The target was a DNA-binding response regulator from Rhodoplanes roseus, possibly a single domain of it: MVLMGLRSLVESDPGLALVGGFTDGAEAFACIRDQQPDVAVLDVNMPTMGGVSVLQSVRATNSSCRIILLAAHFSDDDIVAAVQFGARCIMPKDAVAGDLIKCIRTVAGGATCLPPNLLRPAMARVEERQRRHRWLEELLTAREYEIFALAATGLPNKVMAGQIGVTEGTIKLHLNNIYTKLEISSRGELVRLARSLET

The starting binder was a nanobody, numbered here sequentially along its chain: QVQLQESGGGLVQAGGSLRLSCAASGSGSRFLLMGWYRQAPGKQRELVAHSKKVGGTNYADSVKGRFTISRDNAKNTVYLQMNSLKPEDTAVYYCNAVAINSDGSLGEYWGQGTQVTVSS

Backbone model:
Amino acid sequence: MVLMGLRSLVESDPGLALVGGFTDGAEAFACIRDQQPDVAVLDVNMPTMGGVSVLQSVRATNSSCRIILLAAHFSDDDIVAAVQFGARCIMPKDAVAGDLIKCIRTVAGGATCLPPNLLRPAMARVEERQRRHRWLEELLTAREYEIFALAATGLPNKVMAGQIGVTEGTIKLHLNNIYTKLEISSRGELVRLARSLET
Amino acid sequence: QVQLQESGGGLVQAGGSLRLSCAASGSGSRFLLMGWYRQAPGKQRELVAHSKKVGGTNYADSVKGRFTISRDNAKNTVYLQMNSLKPEDTAVYYCNAVAINSDGSLGEYWGQGTQVTVSS
């Protein structure tokens, strides 16, 4: 459920009845569960529960409520999850004023608005990213992979040692093993490699 | 530009042997893992063997004891010695490599494939 601008837009259409409007995802979920609206419009980014988490919860309750997701920017993971949990539409926030009412009516009528030109590239990028991580897991031990991930965030060795519960010398030994296995020689190379895994 | 060049495929009778080789080229690339996959007609491509530059080798269960992967790190070349060949080993064999490129990124590369045909 949605901001005051969205409320005004919905209320301007005589074919639509507003059931509720919330800024909090848990409240939105409770409303969907209790009031059983035909359509819910959810921001991906909400306090307590994001729109994708609400979508997942609604599907777990066997609700027939049809979900439209909004975001200023959809991550590839959000797009994949939206498809997985059966969102009926994904829409950029900048399209709301022109398109939202049409989308609500389309979704209420049983159709979907999931643009393939958005979905296919996102799904391909997620699969490629997962394949690169699987190669890294083949090359490194589980502990080395854990240390690789922490080092990639820029944490000093002392901090990593504290988080893992080992000495700083043990961290240095693991980093040297990682460098040997990946044929890199510096933290800078490690960070560049880690970035390439996400793109 | 990383390139993988396979050689050594061909026709052989059951019980025979072949040796595949794959040479990798690419200025500044560091090859961490090299190996072989195969794809029989109508089947999915499957792992045959990997050799890690640091670490060990890995074989599919169907080829253990018959196939041996080896590696010449100085030449960036991987070899697959295939002994006791069976008709079910008939497939296109693809060289595969995982490398750190000169820009620091992780890349995966494939050869064009070489046909291996084992007659009964």
């Amino acid at each position: 459920m949605v901001l005051m601008g969205l409320r005004s837009l919905v209320e301007s259409d005589p074919g639509l009845a507003l059931v509720g409007g919330f800024t909090d995802g848990a409240e939105a979920f409770a409303c969907i569960r209790d009031q059983q609206p035909d359509v819910a419009v959810l921001d991906v980014n909400m306090p307590t529960m994001g729109g994708v988490s609400v979508l997942q919860s609604v599907r777990a309750t066997n609700s027939s409520c049809r979900i439209i997701l909004l975001a200023a920017h959809f991550s590839d993971d959000d797009i994949v999850a939206a498809v997985q949990f059966g969102a009926r539409c994904i829409m950029p926030k900048d399209a709301v004023a022109g398109d939202l009412i049409k989308c609500i009516r389309t979704v209420a009528g049983g159709a979907t608005c999931l643009p393939p030109n958005l979905l296919r590239p996102a799904m391909a990028r997620v699969e490629e990213r997962q394949r690169r991580h699987r190669w890294l897991e083949e090359l490194l031990t589980a502990r080395e992979y854990e240390i690789f991930a922490l080092a990639a965030t820029g944490l000093p060795n002392k901090v990593m040692a504290g988080q893992i519960g080992v000495t700083e010398g043990t961290i240095k030994l693991h980093l040297n093993n990682i460098y040997t296995k990946l044929e890199i020689s510096s933290r800078g190379e490690l960070v560049r490699l880690a970035r390439s895994l996400e793109t | 530009q990383v390139q993988l060049q396979e050689s050594g495929g061909g026709l052989v009778q059951a019980g025979g042997s072949l040796r595949l080789s794959c040479a990798a080229s690419g200025s500044g690339s560091r090859f961490l893992l090299m190996g072989w996959y195969r794809q029989a007609p109508g089947k999915q491509r499957e792992l045959v063997a990997h050799s890690k530059k640091v670490g060990g080798t890995n074989y599919a269960d169907s080829v253990k004891g018959r196939f041996t992967i080896s590696r010449d790190n100085a030449k960036n070349t991987v070899y697959l010695q295939m002994n006791s060949l069976k008709p079910e080993d008939t497939a296109v064999y693809y060289c595969n490599a995982v490398a750190i490129n000169s820009d620091g990124s992780l890349g995966e590369y494939w050869g064009q494939g070489t046909q291996v045909t084992v007659s009964s």

All structures and outcomes described here came from computational prediction, and none from experiment.

The first step changed arginine 30 to glutamine in the nanobody's CDR1. Arg30 had lain against the target's Glu183, hydrogen-bonded to its backbone and formed a salt bridge with Glu189. Set against the starting design, the variant was predicted to bind less well. It could not be placed reliably, perhaps because this acidic patch favors a positive charge. The starting design remained the template for further substitutions.

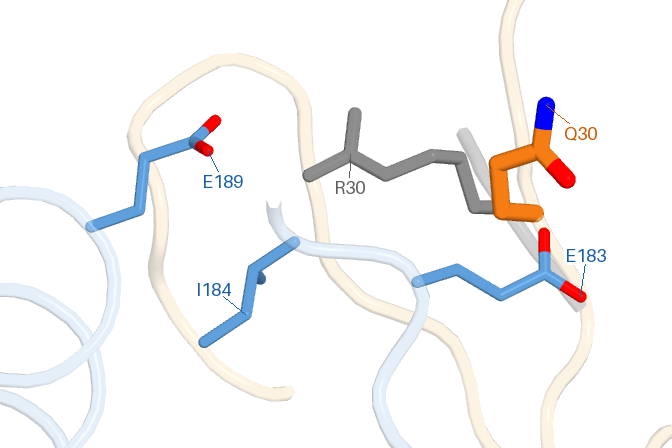
Arginine 30 to glutamine, with the old side chain in gray, the new one in orange and target Glu183, Ile184 and Glu189 in blue. In every panel, a dashed line is a polar contact in that particular model; the text counts only contacts that most of the models share.

The next step changed histidine 50 to tryptophan in CDR2, with leucine 106 to histidine and glutamate 108 to methionine in CDR3. His50 had grazed the target's Trp135, Leu106 had contacted Leu193, Ser196 and Leu197, and Glu108 had bonded to Arg131 and Trp135. The modelled association was far weaker than the template's. No dependable pose emerged. Losing both a salt bridge and a hydrophobic contact may have contributed.

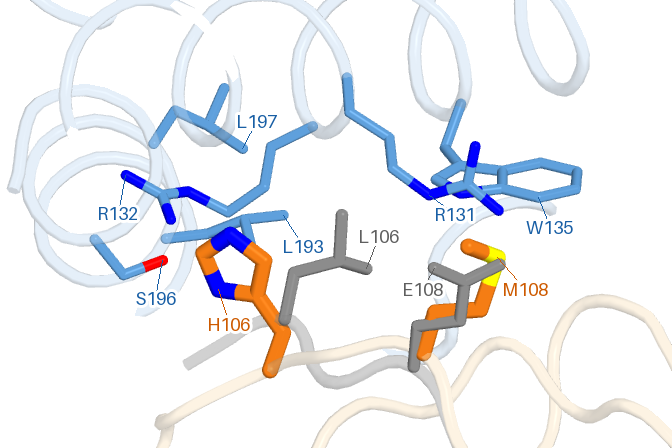
Leucine 106 to histidine and glutamate 108 to methionine, overlaid on the earlier pose near target Arg131, Trp135, Leu193 and Leu197.

Valine 98 to phenylalanine altered a CDR3 residue that had touched only the target's Trp135. Upon this substitution, the complex was predicted to form more readily, and the variant became the template. Phe98 reached Arg131 and Arg132 as well as Trp135, and the binder's Leu32 and Ile100 also met that tryptophan. The larger ring probably covered this helical face more fully, outweighing a lost salt bridge from the binder's Lys52 to target Glu138.

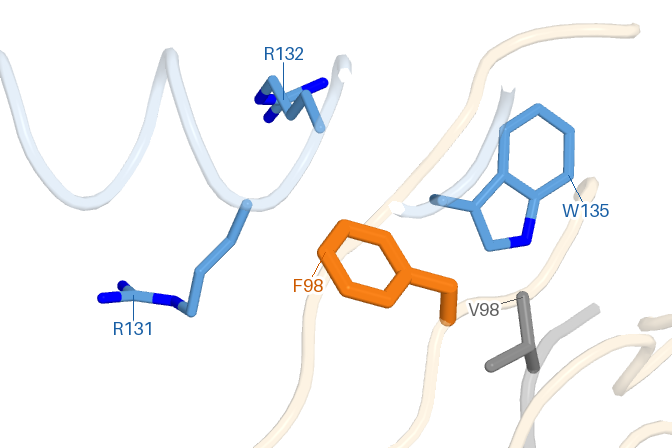
Valine 98 to phenylalanine, beside target Arg131, Arg132 and Trp135.

Serine 105 to phenylalanine enlarged a CDR3 residue that had only brushed the target's Ser196. Compared with the template, predicted binding was far inferior. The variant had no trustworthy pose, and so slight an original contact did not explain the drop.

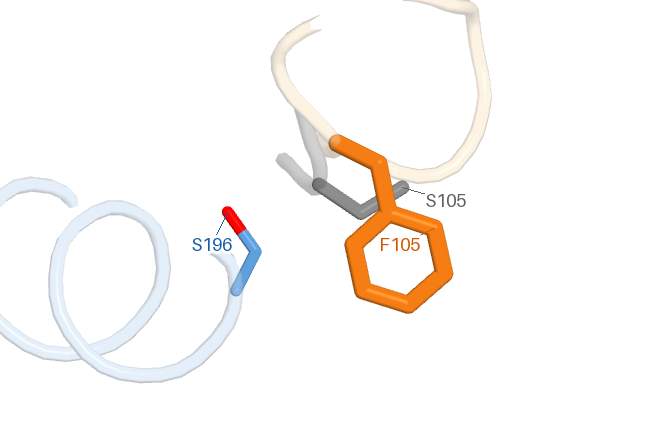
Serine 105 to phenylalanine, beside target Ser196.

Leucine 33 to isoleucine reshaped a CDR1 side chain resting on the target's Trp135. The computed interaction was weaker than in the template. Ile33 added Glu138 and Leu139 to its contacts, but the binder's Leu32 and Ile100 left Trp135. Branching nearer the backbone may have shifted the surrounding packing.

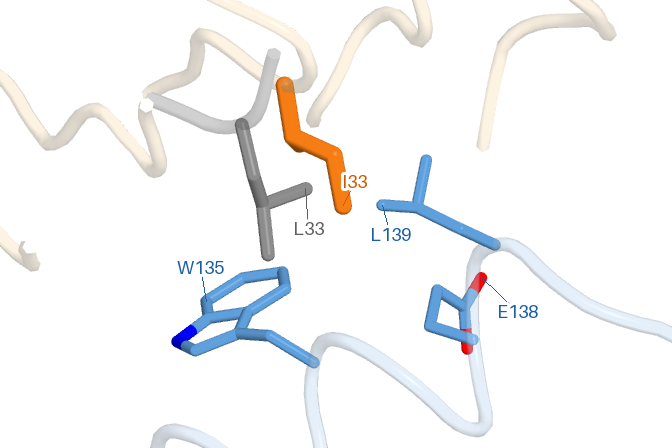
Leucine 33 to isoleucine, beside target Trp135, Glu138 and Leu139.

Lysine 52 to arginine followed in CDR2, where the lysine had hydrogen-bonded to the backbone of target Glu138 and leaned on Leu139. The complex was expected to form far less readily, and its arrangement was uncertain. Since the charge was retained, arginine's broader tip may have been a poor fit.

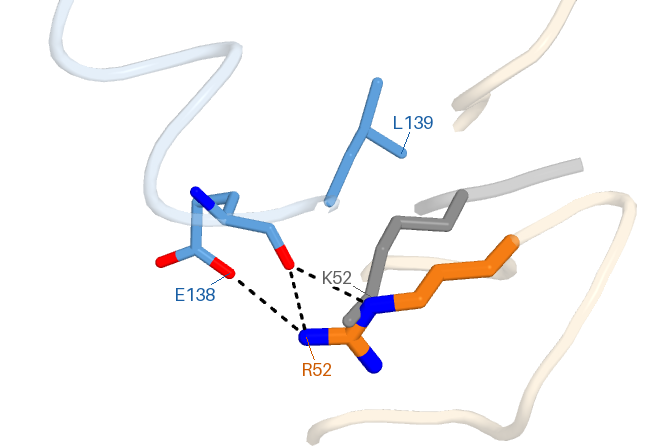
Lysine 52 to arginine, beside target Glu138 and Leu139.

One step combined asparagine 58 to glutamine in CDR2 with phenylalanine 98 to leucine and serine 105 to threonine. Asn58 and Ser105 had scarcely reached the target, while Phe98 had covered its Arg131, Arg132 and Trp135. Against the template, binding was predicted to be much poorer. No convincing pose was found. Removal of the ring was a plausible cause, though it was not tested alone.

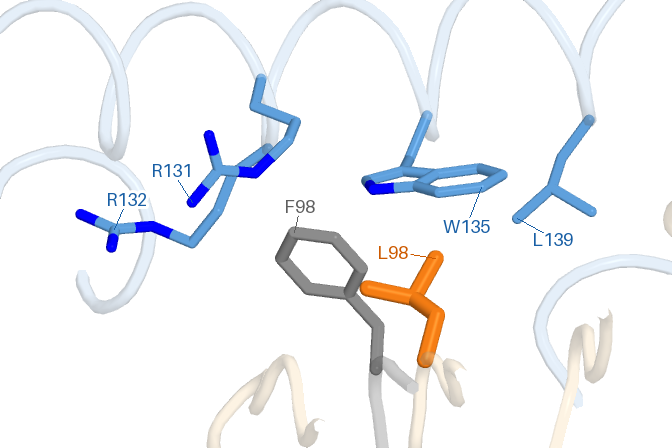
Phenylalanine 98 to leucine, beside target Arg131, Arg132, Trp135 and Leu139.

Asparagine 96 to isoleucine, glycine 104 to leucine and serine 105 to phenylalanine were then made together in CDR3. Asn96 had lacked a steady contact, Gly104 had skimmed the target's Arg192 and Leu193, and Ser105 had skimmed Ser196. The modelled interaction was stronger, and this variant became the template. Ile96 settled on Trp135, as did the binder's Tyr37 and His50. Leu104 lay against Glu189, Arg192 and Leu193, and Phe105 against Arg132 and Ser196. The added nonpolar surface probably helped, but no single substitution could be credited. Phe105 had fared badly alone, so its effect evidently depended on the accompanying changes.

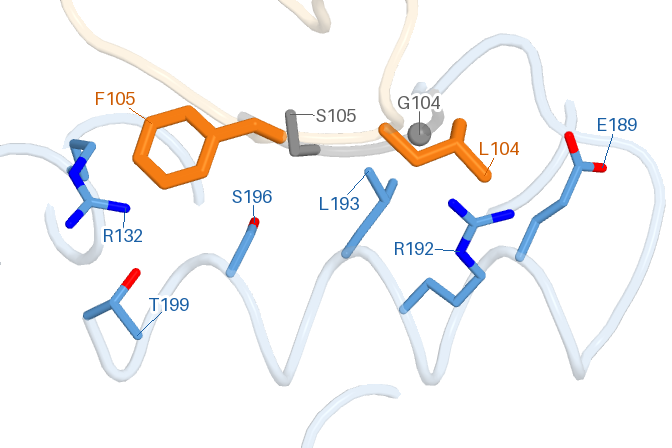
Glycine 104 to leucine and serine 105 to phenylalanine, beside target Arg132, Glu189, Arg192, Leu193 and Ser196.

The following step made leucine 33 to glutamate, histidine 50 to asparagine and phenylalanine 98 to tyrosine. All three old residues had touched the target's Trp135. Leu33 had also met Leu139, His50 had bonded to Glu138, and Phe98 had reached Arg132, Leu136 and Leu139. The complex was predicted to form about as readily as before, and the template was kept. Asn50 had no steady partner and Tyr98 held only Trp135, but a new hydrogen bond from Glu33 to that tryptophan may have offset the losses.

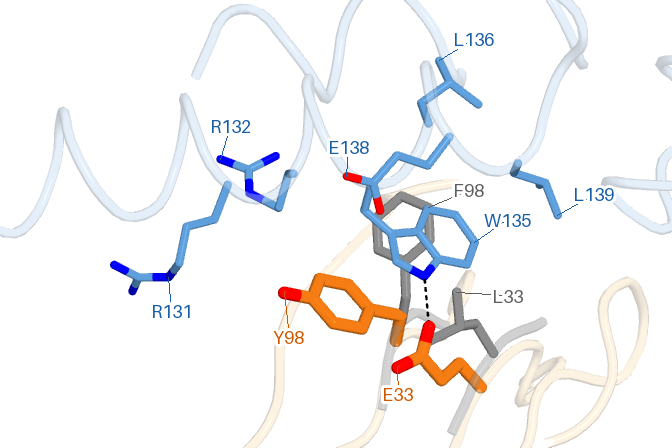
Phenylalanine 98 to tyrosine and leucine 33 to glutamate, near target Arg132, Trp135, Leu136 and Leu139.

Leucine 104 to valine, leucine 106 to glutamate and glycine 107 to asparagine came next. Leu104 had covered the target's Glu189, Arg192 and Leu193. Leu106 had rested on Leu197, with backbone hydrogen bonds to Arg132 and Ser196, and Gly107 had grazed Arg132. Predicted binding was inferior to the template's. Val104 touched only Ser196, and Glu106 hardly reached the target. A new hydrogen bond from Asn107 to Arg132 apparently did not make up for the lost packing.

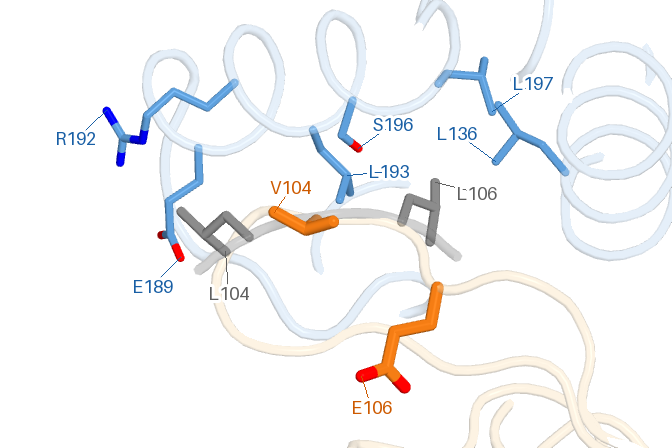
Leucine 104 to valine and leucine 106 to glutamate, near target Glu189, Arg192, Leu193, Ser196 and Leu197.

Lysine 52 to isoleucine was combined with phenylalanine 98 to leucine and glycine 107 to tyrosine. Lys52 had held the target's Glu138 and Leu139, Phe98 had spanned the helix around Trp135, and Gly107 had lain near Arg132. The computed association was weaker than the template's. Ile52 kept only Leu139, Leu98 kept only Trp135, and Tyr107 found no lasting partner. The missing lysine hydrogen bond and reduced coverage of the helix could both have mattered.

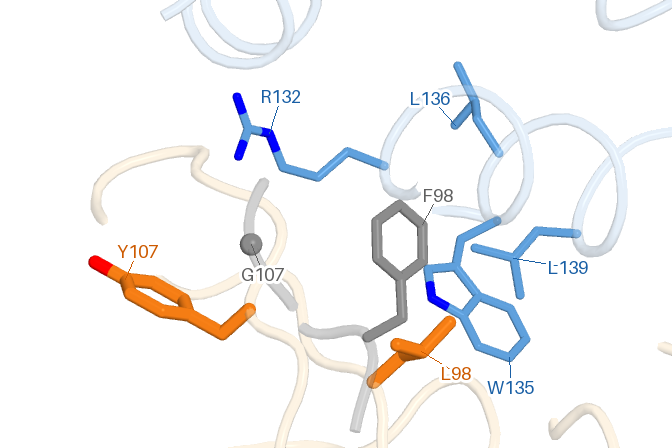
Phenylalanine 98 to leucine and glycine 107 to tyrosine, near target Arg132, Trp135, Leu136 and Leu139.

Another step made leucine 32 to isoleucine in CDR1, with leucine 104 to phenylalanine and glycine 107 to alanine. Leu32 had nestled against the target's Leu139, Leu182 and Glu183, Leu104 against Glu189, Arg192 and Leu193, and Gly107 had brushed Arg132. The complex was expected to form less readily. Phe104 and Ala107 kept the same partners, but Ile32 lost Glu183, and the binder's Phe105 and Leu106 lost contacts with Arg132. The new shapes may have nudged CDR3 out of place.

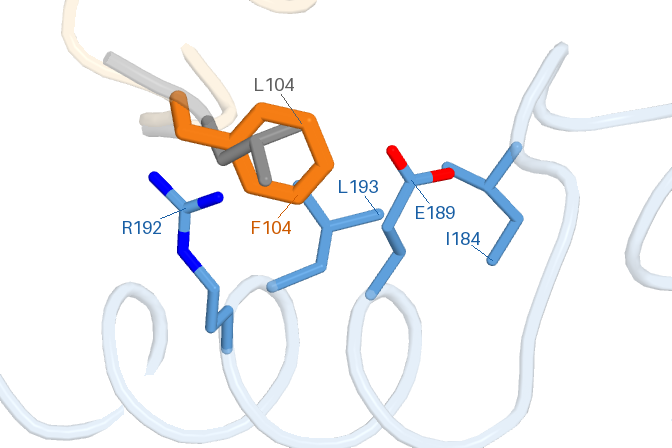
Leucine 104 to phenylalanine, beside target Ile184, Glu189, Arg192 and Leu193.

Arginine 30 to asparagine, leucine 32 to valine and phenylalanine 98 to tryptophan were tried together. Arg30 had bonded to the backbone of target Glu183, Leu32 had sat between Leu139 and Leu182, and Phe98 had lain around Trp135. Beside the template, the variant's predicted binding was far worse. It could not be positioned with confidence. Losing Arg30 had already been unfavorable alone, and the other substitutions may have added to that.

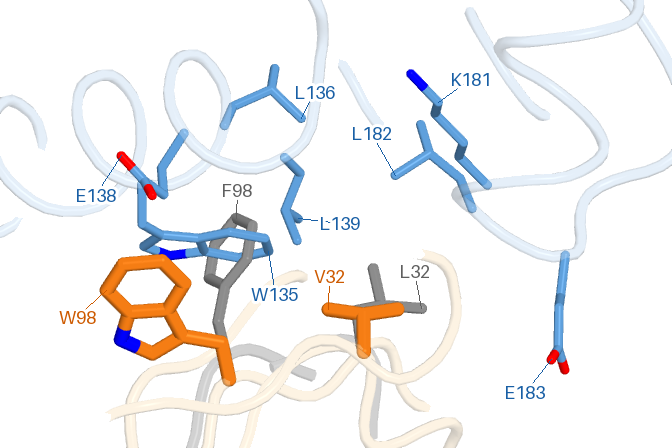
Phenylalanine 98 to tryptophan and leucine 32 to valine, near target Trp135, Leu139, Leu182 and Glu183.

Lysine 53 to asparagine replaced a CDR2 residue that had formed a salt bridge with the target's Glu183. The modelled interaction was about as strong as before, and the template stayed. Asn53 hydrogen-bonded to Glu183 and the backbone of Lys181, while the binder's Arg30 regained its salt bridge with Glu189. These bonds probably stood in for the lost charge pair.

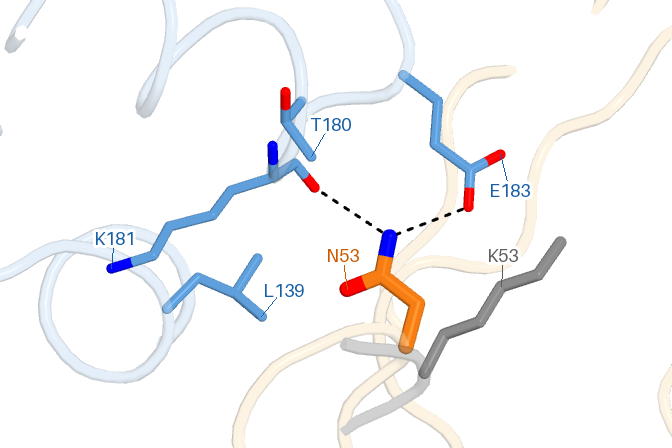
Lysine 53 to asparagine, beside target Lys181 and Glu183.

Isoleucine 96 to lysine altered a side chain lying on the target's Trp135. The complex was predicted to form less readily. Lys96 still touched Trp135, but the binder's Glu108 stopped packing against it and Arg131. The positive charge may have drawn that glutamate aside or suited the aromatic patch poorly.

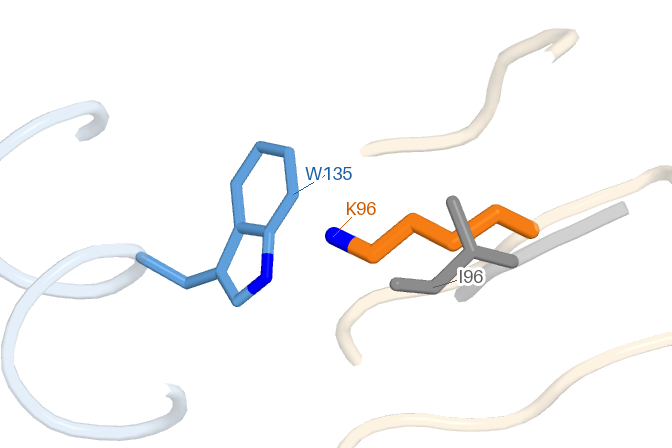
Isoleucine 96 to lysine, beside target Trp135.

Leucine 33 to arginine accompanied leucine 104 to isoleucine and phenylalanine 105 to leucine. Leu33 had touched the target's Trp135 and Leu139, Leu104 its Glu189, Arg192 and Leu193, and Phe105 its Arg132 and Ser196. Computed binding fell far below the template's. Arg33 gained a salt bridge with Glu138 but left Leu139, Ile104 kept only Glu189, and Leu105 only Ser196. The thinner packing probably outweighed the new charge pair.

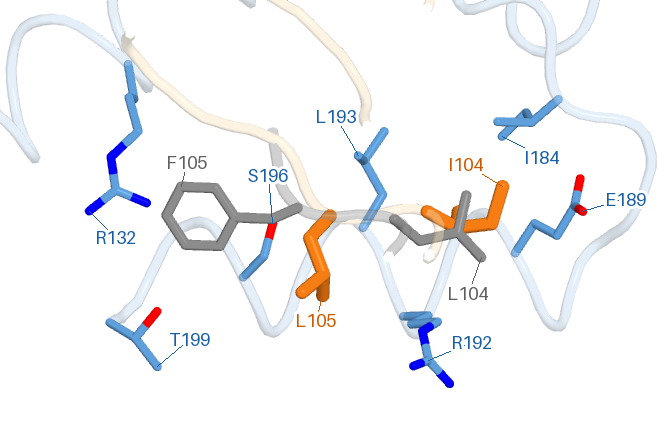
Leucine 104 to isoleucine and phenylalanine 105 to leucine, near target Arg132, Glu189, Arg192, Leu193 and Ser196.

Isoleucine 100 to aspartate, phenylalanine 105 to glycine and glutamate 108 to proline were combined in CDR3. Ile100 had rested on the target's Leu193, Phe105 on Arg132 and Ser196, and Glu108 had bonded to Arg131 and Trp135. The predicted association was much weaker than the template's, with no reliable pose. The substitutions removed nonpolar surface and a salt bridge, and may also have distorted the loop.

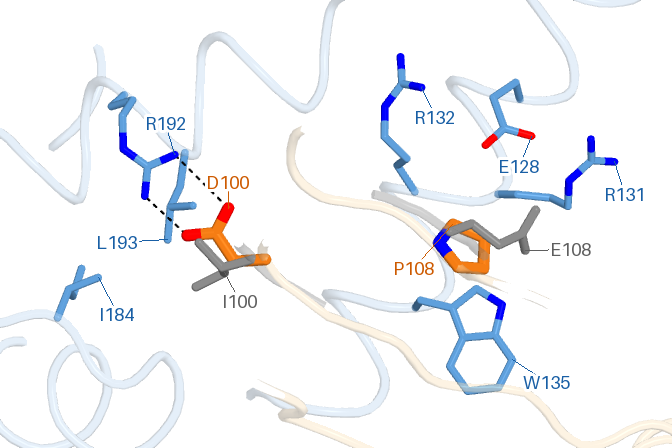
Glutamate 108 to proline and isoleucine 100 to aspartate, near target Arg131, Trp135 and Leu193.

Leucine 106 to lysine changed the residue that had lain on the target's Leu197 and made backbone hydrogen bonds to Arg132 and Ser196. The complex was expected to form far less readily. Lys106 made no stable contact, and the binder's Phe98 and Leu104 each lost part of their footing. A positive charge was probably unwelcome between a leucine and an arginine.

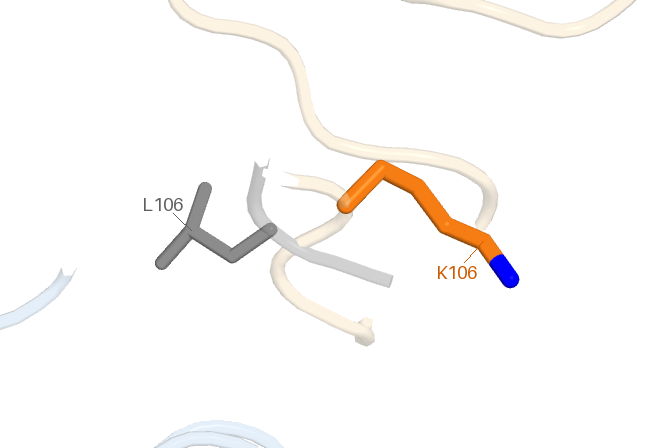
Leucine 106 to lysine, with the old binder overlaid on the new pose and no target residue close enough to draw.

The best design overall carried valine 98 to phenylalanine, asparagine 96 to isoleucine, glycine 104 to leucine and serine 105 to phenylalanine. It was predicted to bind far better than the starting design, with moderate confidence in its modelled interface: QVQLQESGGGLVQAGGSLRLSCAASGSGSRFLLMGWYRQAPGKQRELVAHSKKVGGTNYADSVKGRFTISRDNAKNTVYLQMNSLKPEDTAVYYCIAFAINSDLFLGEYWGQGTQVTVSS

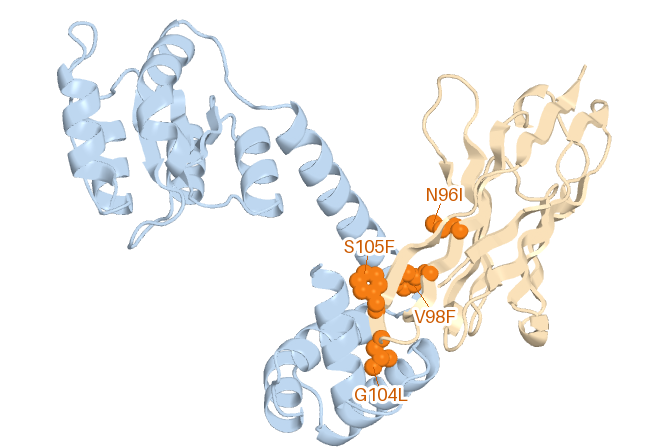
The whole final complex, with the target in pale blue, the binder in pale orange and the side chains that differ from the start as orange spheres.

For this target, the predictions favored nonpolar coverage of two helical patches. Around the target's Trp135 and Leu139, they favored an aromatic ring at binder position 98, isoleucine over lysine at 96 and leucine over isoleucine at 33, with Leu32 reaching toward Leu182. The target's Leu193 and Leu197 were best served by the binder's Ile100, Leu104 and Leu106, with Phe105 supported only alongside Ile96 and Leu104.

At the polar edges, the preferred designs kept the binder's Arg30 by target Glu183, Lys52 by Glu138 and Glu108 by Arg131, while position 53 accepted lysine or asparagine. The predictions argued against lysine at 96 or 106, neutral amides at 30 and arginine at 52, and, from combined substitutions only, against leucine at 98 or replacing Leu104. Even conservative swaps were often unfavorable, which suggested that side-chain shape mattered as well as chemical class.